The target was a DUF7006 family protein from Enterococcus casseliflavus.

Target sequence: MIEIVNNDVFDNAEAYFEYFDKKCVELGKYERNYKVVEEIKKICGEMLEAINAITPDTFFNSVSKILGYDARLQILIEMANEFPMLSSEQVIELSRKEYKSYSKELCGYFLKDVVPHSLYFSVN

Starting antibody Fv, with the heavy and light chains each numbered sequentially: VH: DVQLQESGPSLVKPSQTLSLTCSVTGDSVTSRAWSWIRKFPGNRLEYMGYVLRSGITFYNPSLKSRISITRDTSKNQYYLDLNSVTTEDTATYYCANLSGEYWGQGTLVTVSA VL: DIVLTQSPATLSVTPGNSVSLSCRASQSIDDALHWYQQKSHESPRLLIKAANELDSGIPSRFSGSGSGTDFTLSINSVETEDFGMYFCQQILDSPFTFGGGTKLEIK

Folding the sequences together gives this model.
């Protein structure tokens, strides 16, 4: 079971990535979103690599990376949905800037909140 | 259709916390991103911050750590808390969705001793 | 922060005439600009998205133009219900700042 920042709970990694495949299909109906779709796929690939690289010695660092990738995906998708009048380049840049602001906050609470954070996720 | 309504005190004393509620009808509070915006005397608008559908929040740096935006799904509401207010925080406060399609009526909050 | 400067501060017009309102950004914001109308005792209403796209239900007498740093809201044949404040907002970079507003009033 994979728990993520946006309160969604998935049975396994395959279900999690299928969710983003569906989001890519929906966004890809419009040419202006093609670069957003490419960015989602890139982040998902990097996330999968981080998941596959987990060892007992790297556990906390790997979880931190995975939570960061999840946050990047959620912010990107939400910005694309909220600002359909903006180009893919504008949406990606807006989401990147907002993630930087979020990641500074996350660093402040990372070690204190990572484990409890996963306990509060729920499916919406 | 989506409707937003601000509620809360109209008068707050300096150094206290200003707490406002936005009641959302016609949509779930978790289905959109929501913002707080205020209008000062003299018609200057300031974008205060927003909360994404995921619960992630973003705040105007000018408000530093004084601002907090939270939600209550069971009441279908979201909230503004602004700490340590001064007379310079006197303004009309609006709730709105992130894209600016829907706005509440606005509520005037006066900060005065 | 990106600063938006609106001019003129006040614009007096006789109904039936056309007007143009200016918004100038402190740096290029491409087309990432919204326009709002706020009538007396009402909340802001979104008019124009991304410089030139009319929001649903907005009369066609409103139009927006410009990109980069210079933007214009045009009202063709002003009607009595159009009087009030007009604000621009940039949506390129947080915080999503507003201009100082232009008051459109009856001449």
């Amino acid at each position: 079971m994979i728990e993520i920042v946006n309160n969604d709970v998935f049975d396994n990694a395959e279900a999690y990535f299928e969710y983003f495949d569906k989001k890519c299909v929906e966004l890809g109906k419009y040419e202006r979103n093609y670069k957003v779709v490419e960015e989602i796929k890139k982040i998902c690939g990097e996330m999968l690599e981080a998941i596959n690289a987990i060892t007992p010695d790297t556990f906390f660092n790997s979880v931190s990376k995975i939570l960061g990738y999840d946050a990047r995906l959620q912010i990107l998708i939400e910005m694309a949905n909220e600002f359909p009048m903006l180009s893919s380049e504008q949406v990606i840049e807006l989401s990147r800037k907002e993630y930087k602001s979020y990641s500074k906050e996350l660093c402040g609470y990372f070690l204190k909140d990572v484990v409890p954070h996963s306990l509060y996720f729920s499916v919406n | 259709d989506v409707q937003l309504q601000e509620s809360g005190p109209s008068l707050v004393k300096p150094s206290q916390t200003l707490s406002l509620t936005c009641s959302v009808t016609g949509d779930s509070v978790t289905s959109r991103a929501w913002s707080w915006i205020r209008k000062f005397p003299g018609n200057r608008l300031e974008y205060m911050g927003y909360v994404l559908r995921s619960g992630i929040t973003f705040y105007n740096p000018s408000l530093k750590s004084r601002i907090s935006i939270t939600r209550d799904t069971s009441k279908n509401q979201y909230y503004l808390d602004l700490n340590s207010v001064t007379t310079e925080d006197t303004a009309t406060y609006y709730c709105a969705n992130l894209s600016g399609e829907y706005w509440g009526q606005g509520t005037l909050v006066t900060v005065s001793a | 922060d990106i600063v938006l400067t609106q001019s003129p501060a006040t614009l007096s017009v006789t109904p039936g005439n056309s007007v143009s309102l200016s918004c100038r950004a402190s740096q290029s914001i491409d087309d990432a600009l919204h326009w709002y109308q706020q009538k007396s005792h009402e909340s802001p209403r979104l008019l124009i998205k991304a410089a030139n796209e009319l929001d649903s239900g907005i009369p066609s007498r409103f139009s927006g133009s410009g990109s980069g740093t210079d933007f214009t809201l045009s009202i063709n044949s002003v009607e009595t219900e159009d009087f009030g404040m007009y604000f621009c907002q940039q949506i390129l970079d947080s915080p999503f700042t507003f201009g100082g507003g232009t008051k459109l009033e009856i001449k």

All structures and binding outcomes described here were computed, not measured.

The first mutant, light Ser94 to Thr, left predicted binding essentially unchanged. In CDR-L3, the serine had hydrogen-bonded to target Glu98, whereas threonine only grazed target Leu94, and heavy Phe58 also lost its packing against the target. These contacts appeared dispensable here, and the starting design remained the running best.

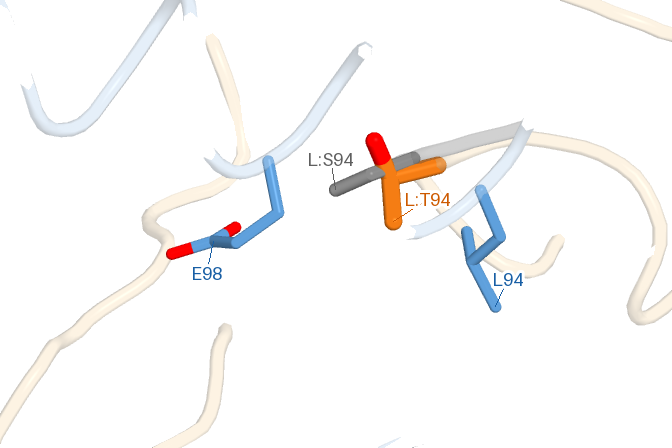
Light Ser94 to Thr beside target Leu94 and Glu98, with the old side chain in gray, the new one in orange and target residues in blue. The close-ups each come from a single predicted structure, whose polar contacts are dashed; the text counts only contacts that most of the models share.

Heavy Ala33 to Gly together with heavy Arg53 to Gln was predicted to improve binding. Position 33 in CDR-H1 kept its backbone hydrogen bond to target Glu82, and position 53 in CDR-H2 kept its own to target Glu78, although both lost their packing against these glutamates. Heavy Leu52 gained contact with target Met79, and light Ile91 with target Met85. Smaller side chains may have let the loops settle more closely, but neither mutation was tested alone. Both were carried forward.

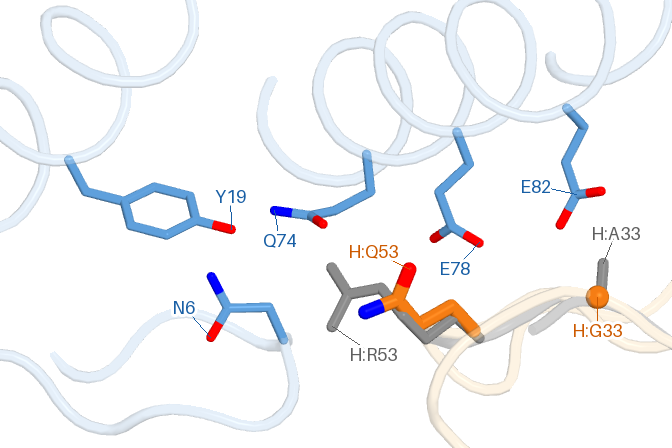
Heavy Ala33 to Gly and Arg53 to Gln, with target residues including Glu78 and Glu82.

With light Glu53 to Leu and light Ile91 to Met, the next mutant underperformed the running best in silico. Position 53 only brushed target Met85 in either form. In CDR-L3, Ile91 had rested against target Phe83, Met85 and Leu86, of which methionine retained only Phe83. The branched isoleucine probably suited this hydrophobic loop better than a flexible, linear side chain.

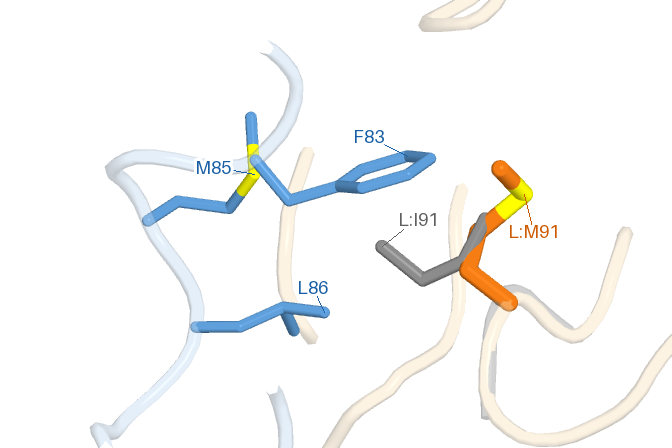
Light Ile91 to Met beside target Phe83, Met85 and Leu86.

Light Leu92 to Asn, made alone, was predicted to boost binding and entered the running best. The leucine had only skimmed target Leu94, and asparagine lay just as loosely near target Leu94 and Lys97. Nearby, light Ser94 gained a backbone hydrogen bond to target Glu98, though some packing was lost elsewhere. The benefit may have been indirect, arising from a small adjustment of CDR-L3.

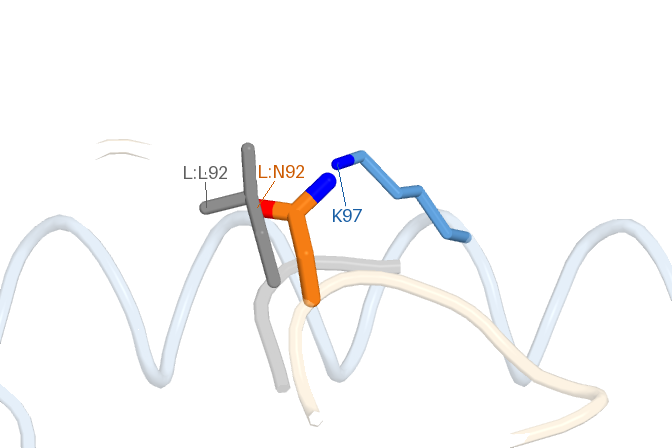
Light Leu92 to Asn beside target Lys97.

A mutant combining heavy Arg32 to Ser, heavy Tyr50 to Trp, light Asp93 to Asn and light Ser94 to Tyr was predicted to impair binding severely. Heavy Ser32 gained a hydrogen bond to target Glu82, and light Asn93 gained one to target Lys97. However, heavy Trp50 and light Tyr94 both leaned against target Glu98 without the hydrogen bonds their predecessors had made. Crowding this carboxylate with large rings while removing its polar partners may have been costly.

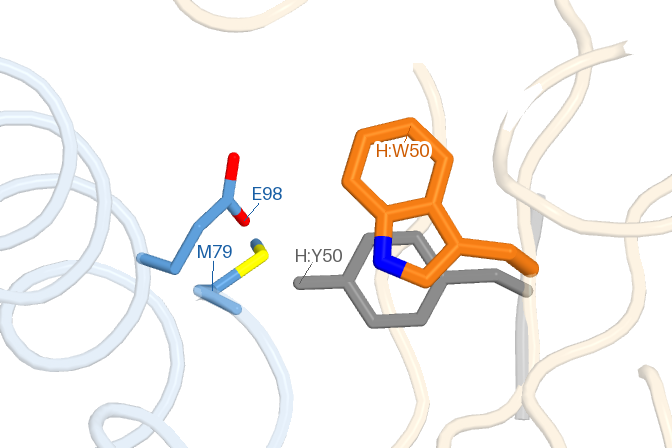
Heavy Tyr50 to Trp beside target Met79 and Glu98.

Heavy Tyr50 to Phe, light Asp31 to Asn, light Ala50 to Gly and light Ser94 to Thr together outperformed the running best in silico, and all were retained. Heavy Phe50 gave up the hydrogen bond to target Glu98 but lay against both that residue and target Met79. In CDR-L1, Asn31 kept the hydrogen bond to target Gln90 and added one to the backbone of target Met85, plausibly because an amide can donate where a carboxylate cannot. Light Gly50 loosened its contact with Met85, and light Thr94 made no hydrogen bond to Glu98. Hydrogen bonds to that glutamate were therefore not essential, although no single mutation could be credited with the gain.

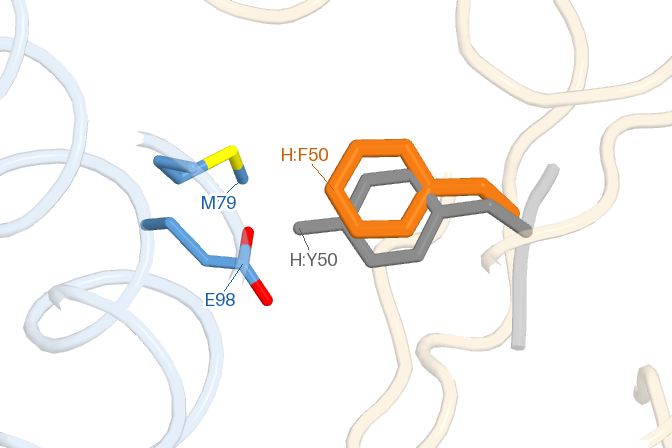
Heavy Tyr50 to Phe beside target Met79 and Glu98.

Pairing light Ile91 to Val with light Thr94 to Arg was predicted to diminish binding sharply. Arginine formed a salt bridge with target Glu98, but the shorter valine lost target Leu86, and the heavy chain lost contacts with target Ala71, Gln74 and Met79. The new charge pair apparently could not compensate for poorer packing across both chains.

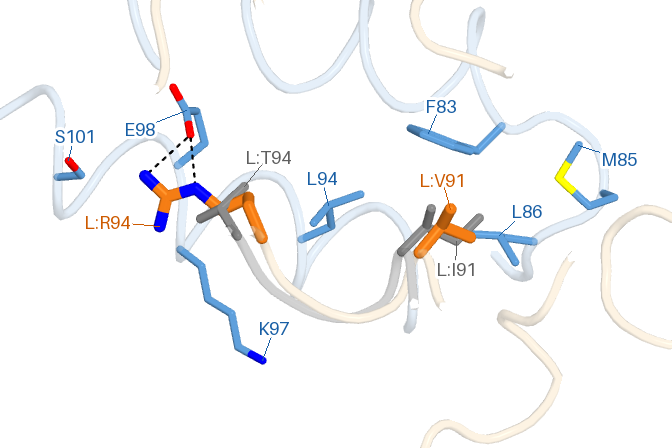
Light Ile91 to Val and Thr94 to Arg, with target residues including Phe83, Leu86 and Glu98.

The single mutant heavy Leu52 to Phe underperformed in silico. Phenylalanine touched the same target residues as leucine, namely Ile75, Glu78 and Met79, but neighbouring heavy Phe50 lost its contacts with target Met79 and Glu98. The larger ring seemed to find room on this helix only at its neighbour's expense.

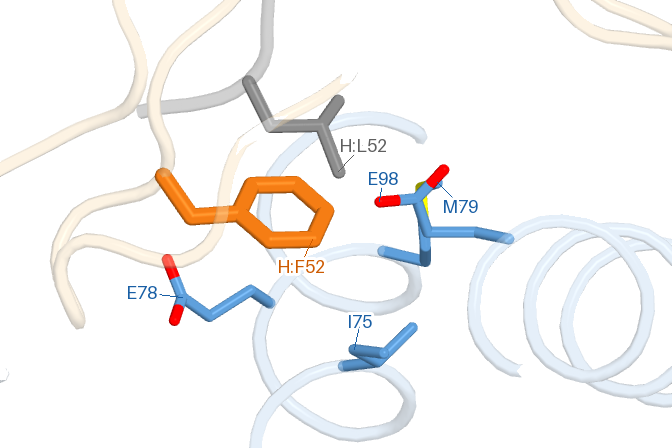
Heavy Leu52 to Phe beside target Ile75, Glu78, Met79 and Glu98.

Combining heavy Gly33 to Tyr, heavy Leu52 to Phe, light Glu53 to Tyr and light Phe96 to Val was predicted to impair binding greatly. The complex could not be modelled reliably, so the new contacts were unknown. Tyrosine added bulk where the backbone of Gly33 had met target Glu82, and valine removed a ring that had rested on target Phe83 and Leu94. Either could have compounded the cost already seen for Phe52.

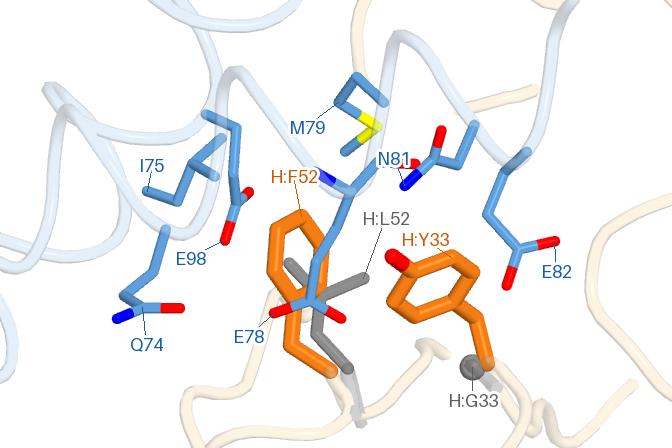
Heavy Gly33 to Tyr and Leu52 to Phe, overlaid on the earlier pose, with target residues including Ile75, Met79 and Glu82.

Heavy Phe50 to Val with heavy Phe58 to Asn also underperformed by a wide margin in silico. Asn58 hydrogen-bonded to target Glu98 and Ser101, where phenylalanine had simply lain against Ser101, but Val50 kept no stable contact with the target. The binding pose moved, breaking backbone hydrogen bonds to target Glu78 and Glu82 and separating heavy Leu52 from target Ile75. One or both rings probably helped hold CDR-H2 in register.

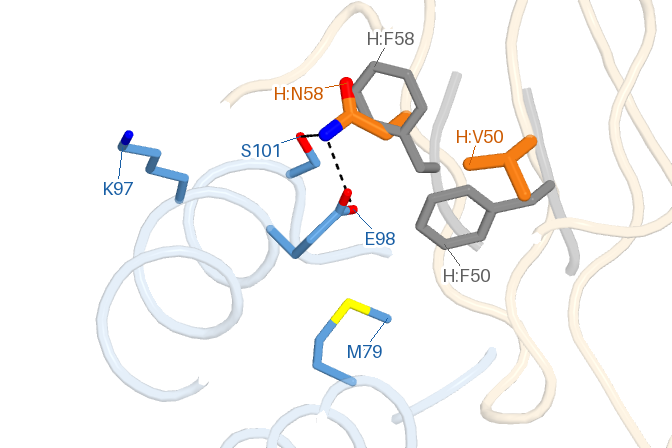
Heavy Phe50 to Val and Phe58 to Asn beside target Met79, Lys97, Glu98 and Ser101.

The mutant carrying heavy Phe50 to Leu and heavy Ser99 to Thr was predicted to diminish binding. In CDR-H3, threonine sat more snugly against target Glu82 and Phe83 than serine had, and heavy Phe58 and light Ile91 gained packing. Yet Leu50, like valine before it, failed to engage the target consistently, and light Asp93 lost its salt bridge with target Lys97. Heavy position 50 seemed to need the reach of a ring.

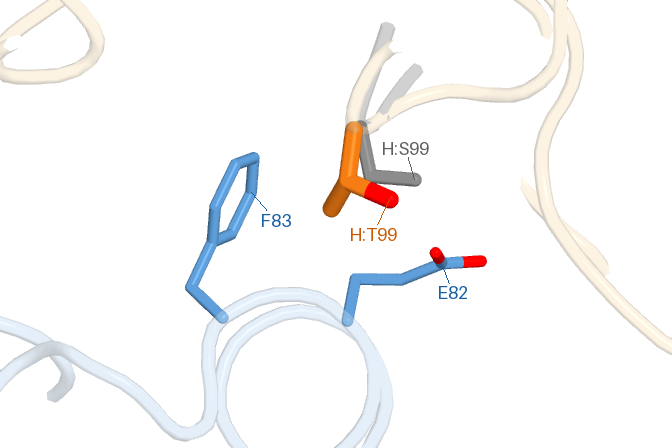
Heavy Ser99 to Thr beside target Glu82 and Phe83.

Heavy Gly33 to Ala, heavy Gln53 to Arg and light Asn31 to Asp, all returns to starting residues, were joined by light Asn92 to Tyr in a mutant predicted to impair binding. Ala33 regained packing against target Glu82, and Tyr92 remained peripheral. Arg53 brought its positive charge close to target Lys23, Asp31 lost the hydrogen bond to the target Met85 backbone, and the salt bridge to target Lys97 disappeared. Repulsion and lost polar contacts may both have contributed.

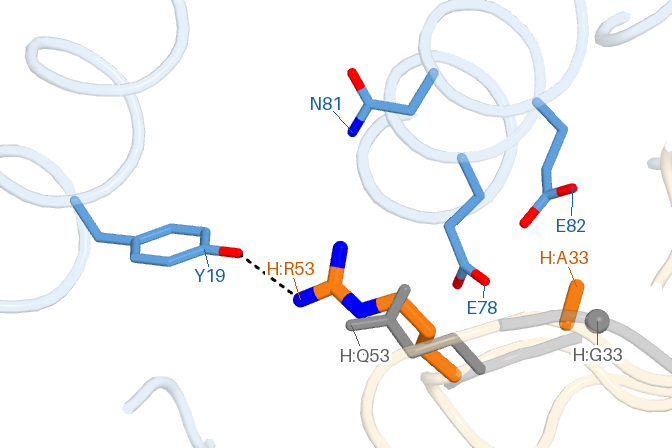
Heavy Gly33 to Ala and Gln53 to Arg beside target Tyr19, Glu78, Asn81 and Glu82.

Heavy Ile56 to Thr, light Asn31 to Arg, light Gly50 to Leu and light Thr94 to Leu were together predicted to diminish binding drastically. No dependable structure of the complex emerged. Ile56 had nestled among target Ala71, Ile75 and Tyr102, a largely nonpolar patch that threonine would cover less well. The larger residues at light positions 31 and 50 might also have crowded target Met85.

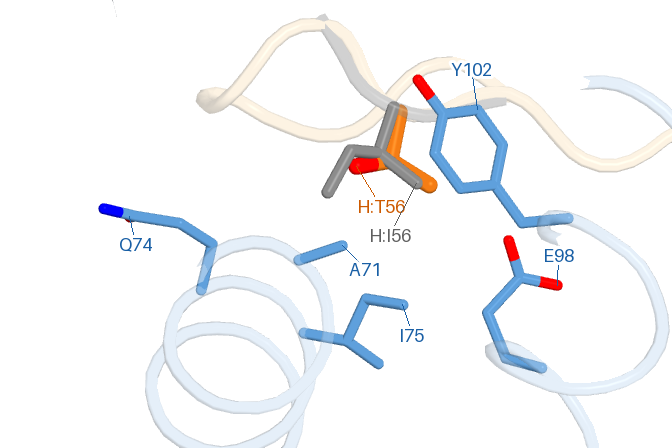
Heavy Ile56 to Thr, overlaid on the earlier pose, with target residues including Ala71, Ile75 and Tyr102.

On its own, light Phe96 to Arg underperformed the running best in silico. Arginine kept contact with target Phe83 and formed a salt bridge with target Glu98, but lost target Leu94. The heavy chain's contacts also rearranged: the backbone bond of Gly33 switched from target Glu82 to Glu78, Ser54 lost its backbone bond to Glu78, and Phe50 left target Met79. As at light position 94, reaching Glu98 with an arginine appeared to unsettle the surrounding fit.

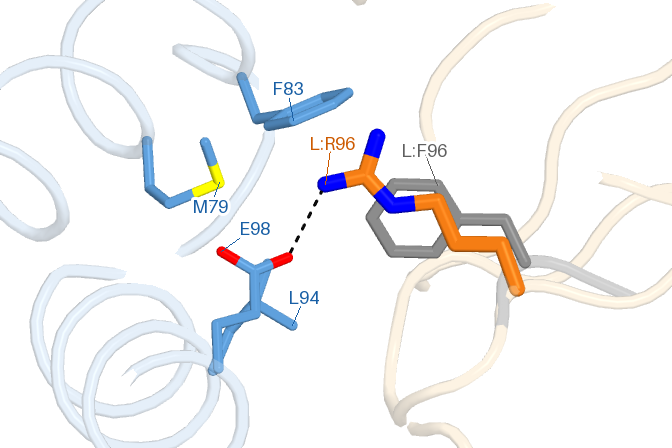
Light Phe96 to Arg beside target Met79, Phe83, Leu94 and Glu98.

A mutant with heavy Ile56 to Glu, heavy Leu98 to Ile, light Gly50 to Asp and light Phe96 to Tyr was predicted to impair binding profoundly. Its placement on the target was too uncertain to assign contacts. Carboxylates would be poor partners for the nonpolar surfaces around target Ile75 and Met85, and the other mutations both altered side chains that had bordered target Phe83.

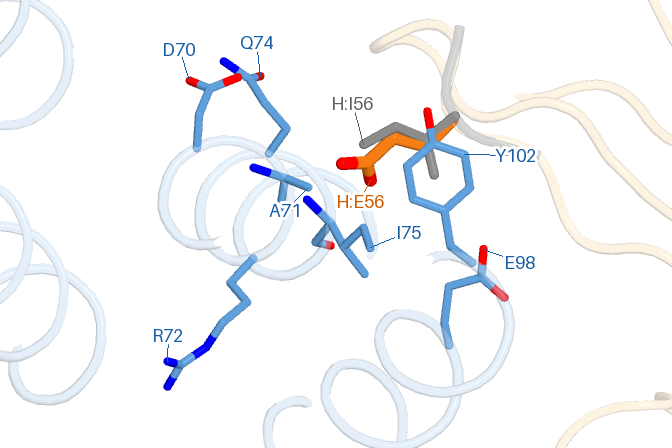
Heavy Ile56 to Glu, overlaid on the earlier pose, with target residues including Asp70, Ala71, Ile75 and Tyr102.

Heavy Ile56 to Ala, heavy Leu98 to Met, light Asn31 to Trp and light Ile91 to Met together underperformed heavily in silico. Again, no trustworthy complex was obtained. Alanine would leave the patch around target Ile75 underfilled, tryptophan was unlikely to reproduce the hydrogen bonds of Asn31, and both methionines replaced branched side chains beside target Phe83. The individual costs could not be separated.

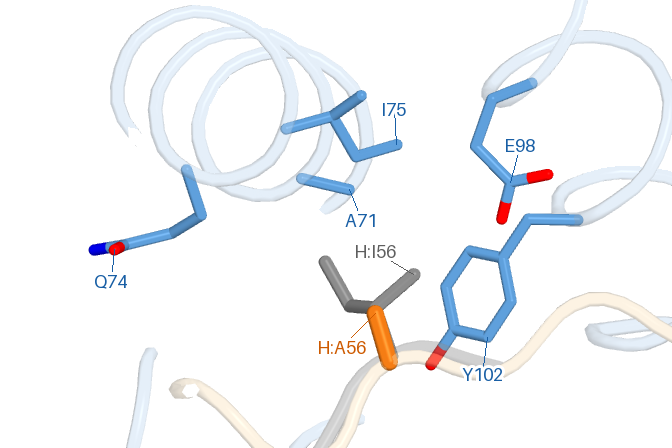
Heavy Ile56 to Ala, overlaid on the earlier pose, with target residues including Ala71, Ile75 and Tyr102.

The best design overall carried heavy Gly33, Phe50 and Gln53 with light Asn31, Gly50, Asn92 and Thr94. It far outperformed the starting design in silico, and its interface was modelled with confidence.

Final sequences: VH: DVQLQESGPSLVKPSQTLSLTCSVTGDSVTSRGWSWIRKFPGNRLEYMGFVLQSGITFYNPSLKSRISITRDTSKNQYYLDLNSVTTEDTATYYCANLSGEYWGQGTLVTVSA VL: DIVLTQSPATLSVTPGNSVSLSCRASQSIDNALHWYQQKSHESPRLLIKGANELDSGIPSRFSGSGSGTDFTLSINSVETEDFGMYFCQQINDTPFTFGGGTKLEIK

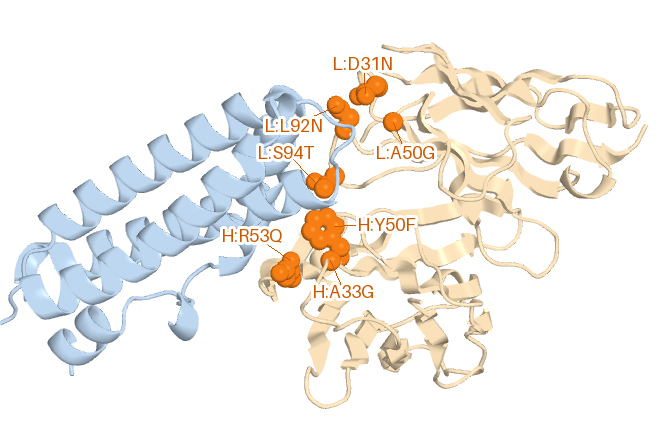
The final complex, with the target in pale blue, the antibody in pale orange and side chains that differ from the start as orange spheres.

Overall, the predictions favored closely fitted hydrophobic side chains at the core of the site. These were heavy Phe50 and Leu52 against target Met79, heavy Ile56 among target Ala71, Ile75 and Tyr102, and heavy Leu98, light Ile91 and light Phe96 around target Phe83. The evidence was most direct for Leu52 and Phe96, since the other positions changed only in combinations.

Around this core, the models favored small or neutral polar residues: heavy Gly33 with its backbone bonded to target Glu82, heavy Gln53 and Ser54 bonded to target Glu78, light Asn31 bridging target Gln90 and the Met85 backbone, and asparagine at light position 92. Light Asp93 supplied a salt bridge to target Lys97. The predictions argued against adding bulk at heavy positions 33 and 52, replacing heavy Phe50 with an aliphatic residue, making heavy Ile56 smaller or polar, and trading hydrophobic fit for a salt bridge to target Glu98.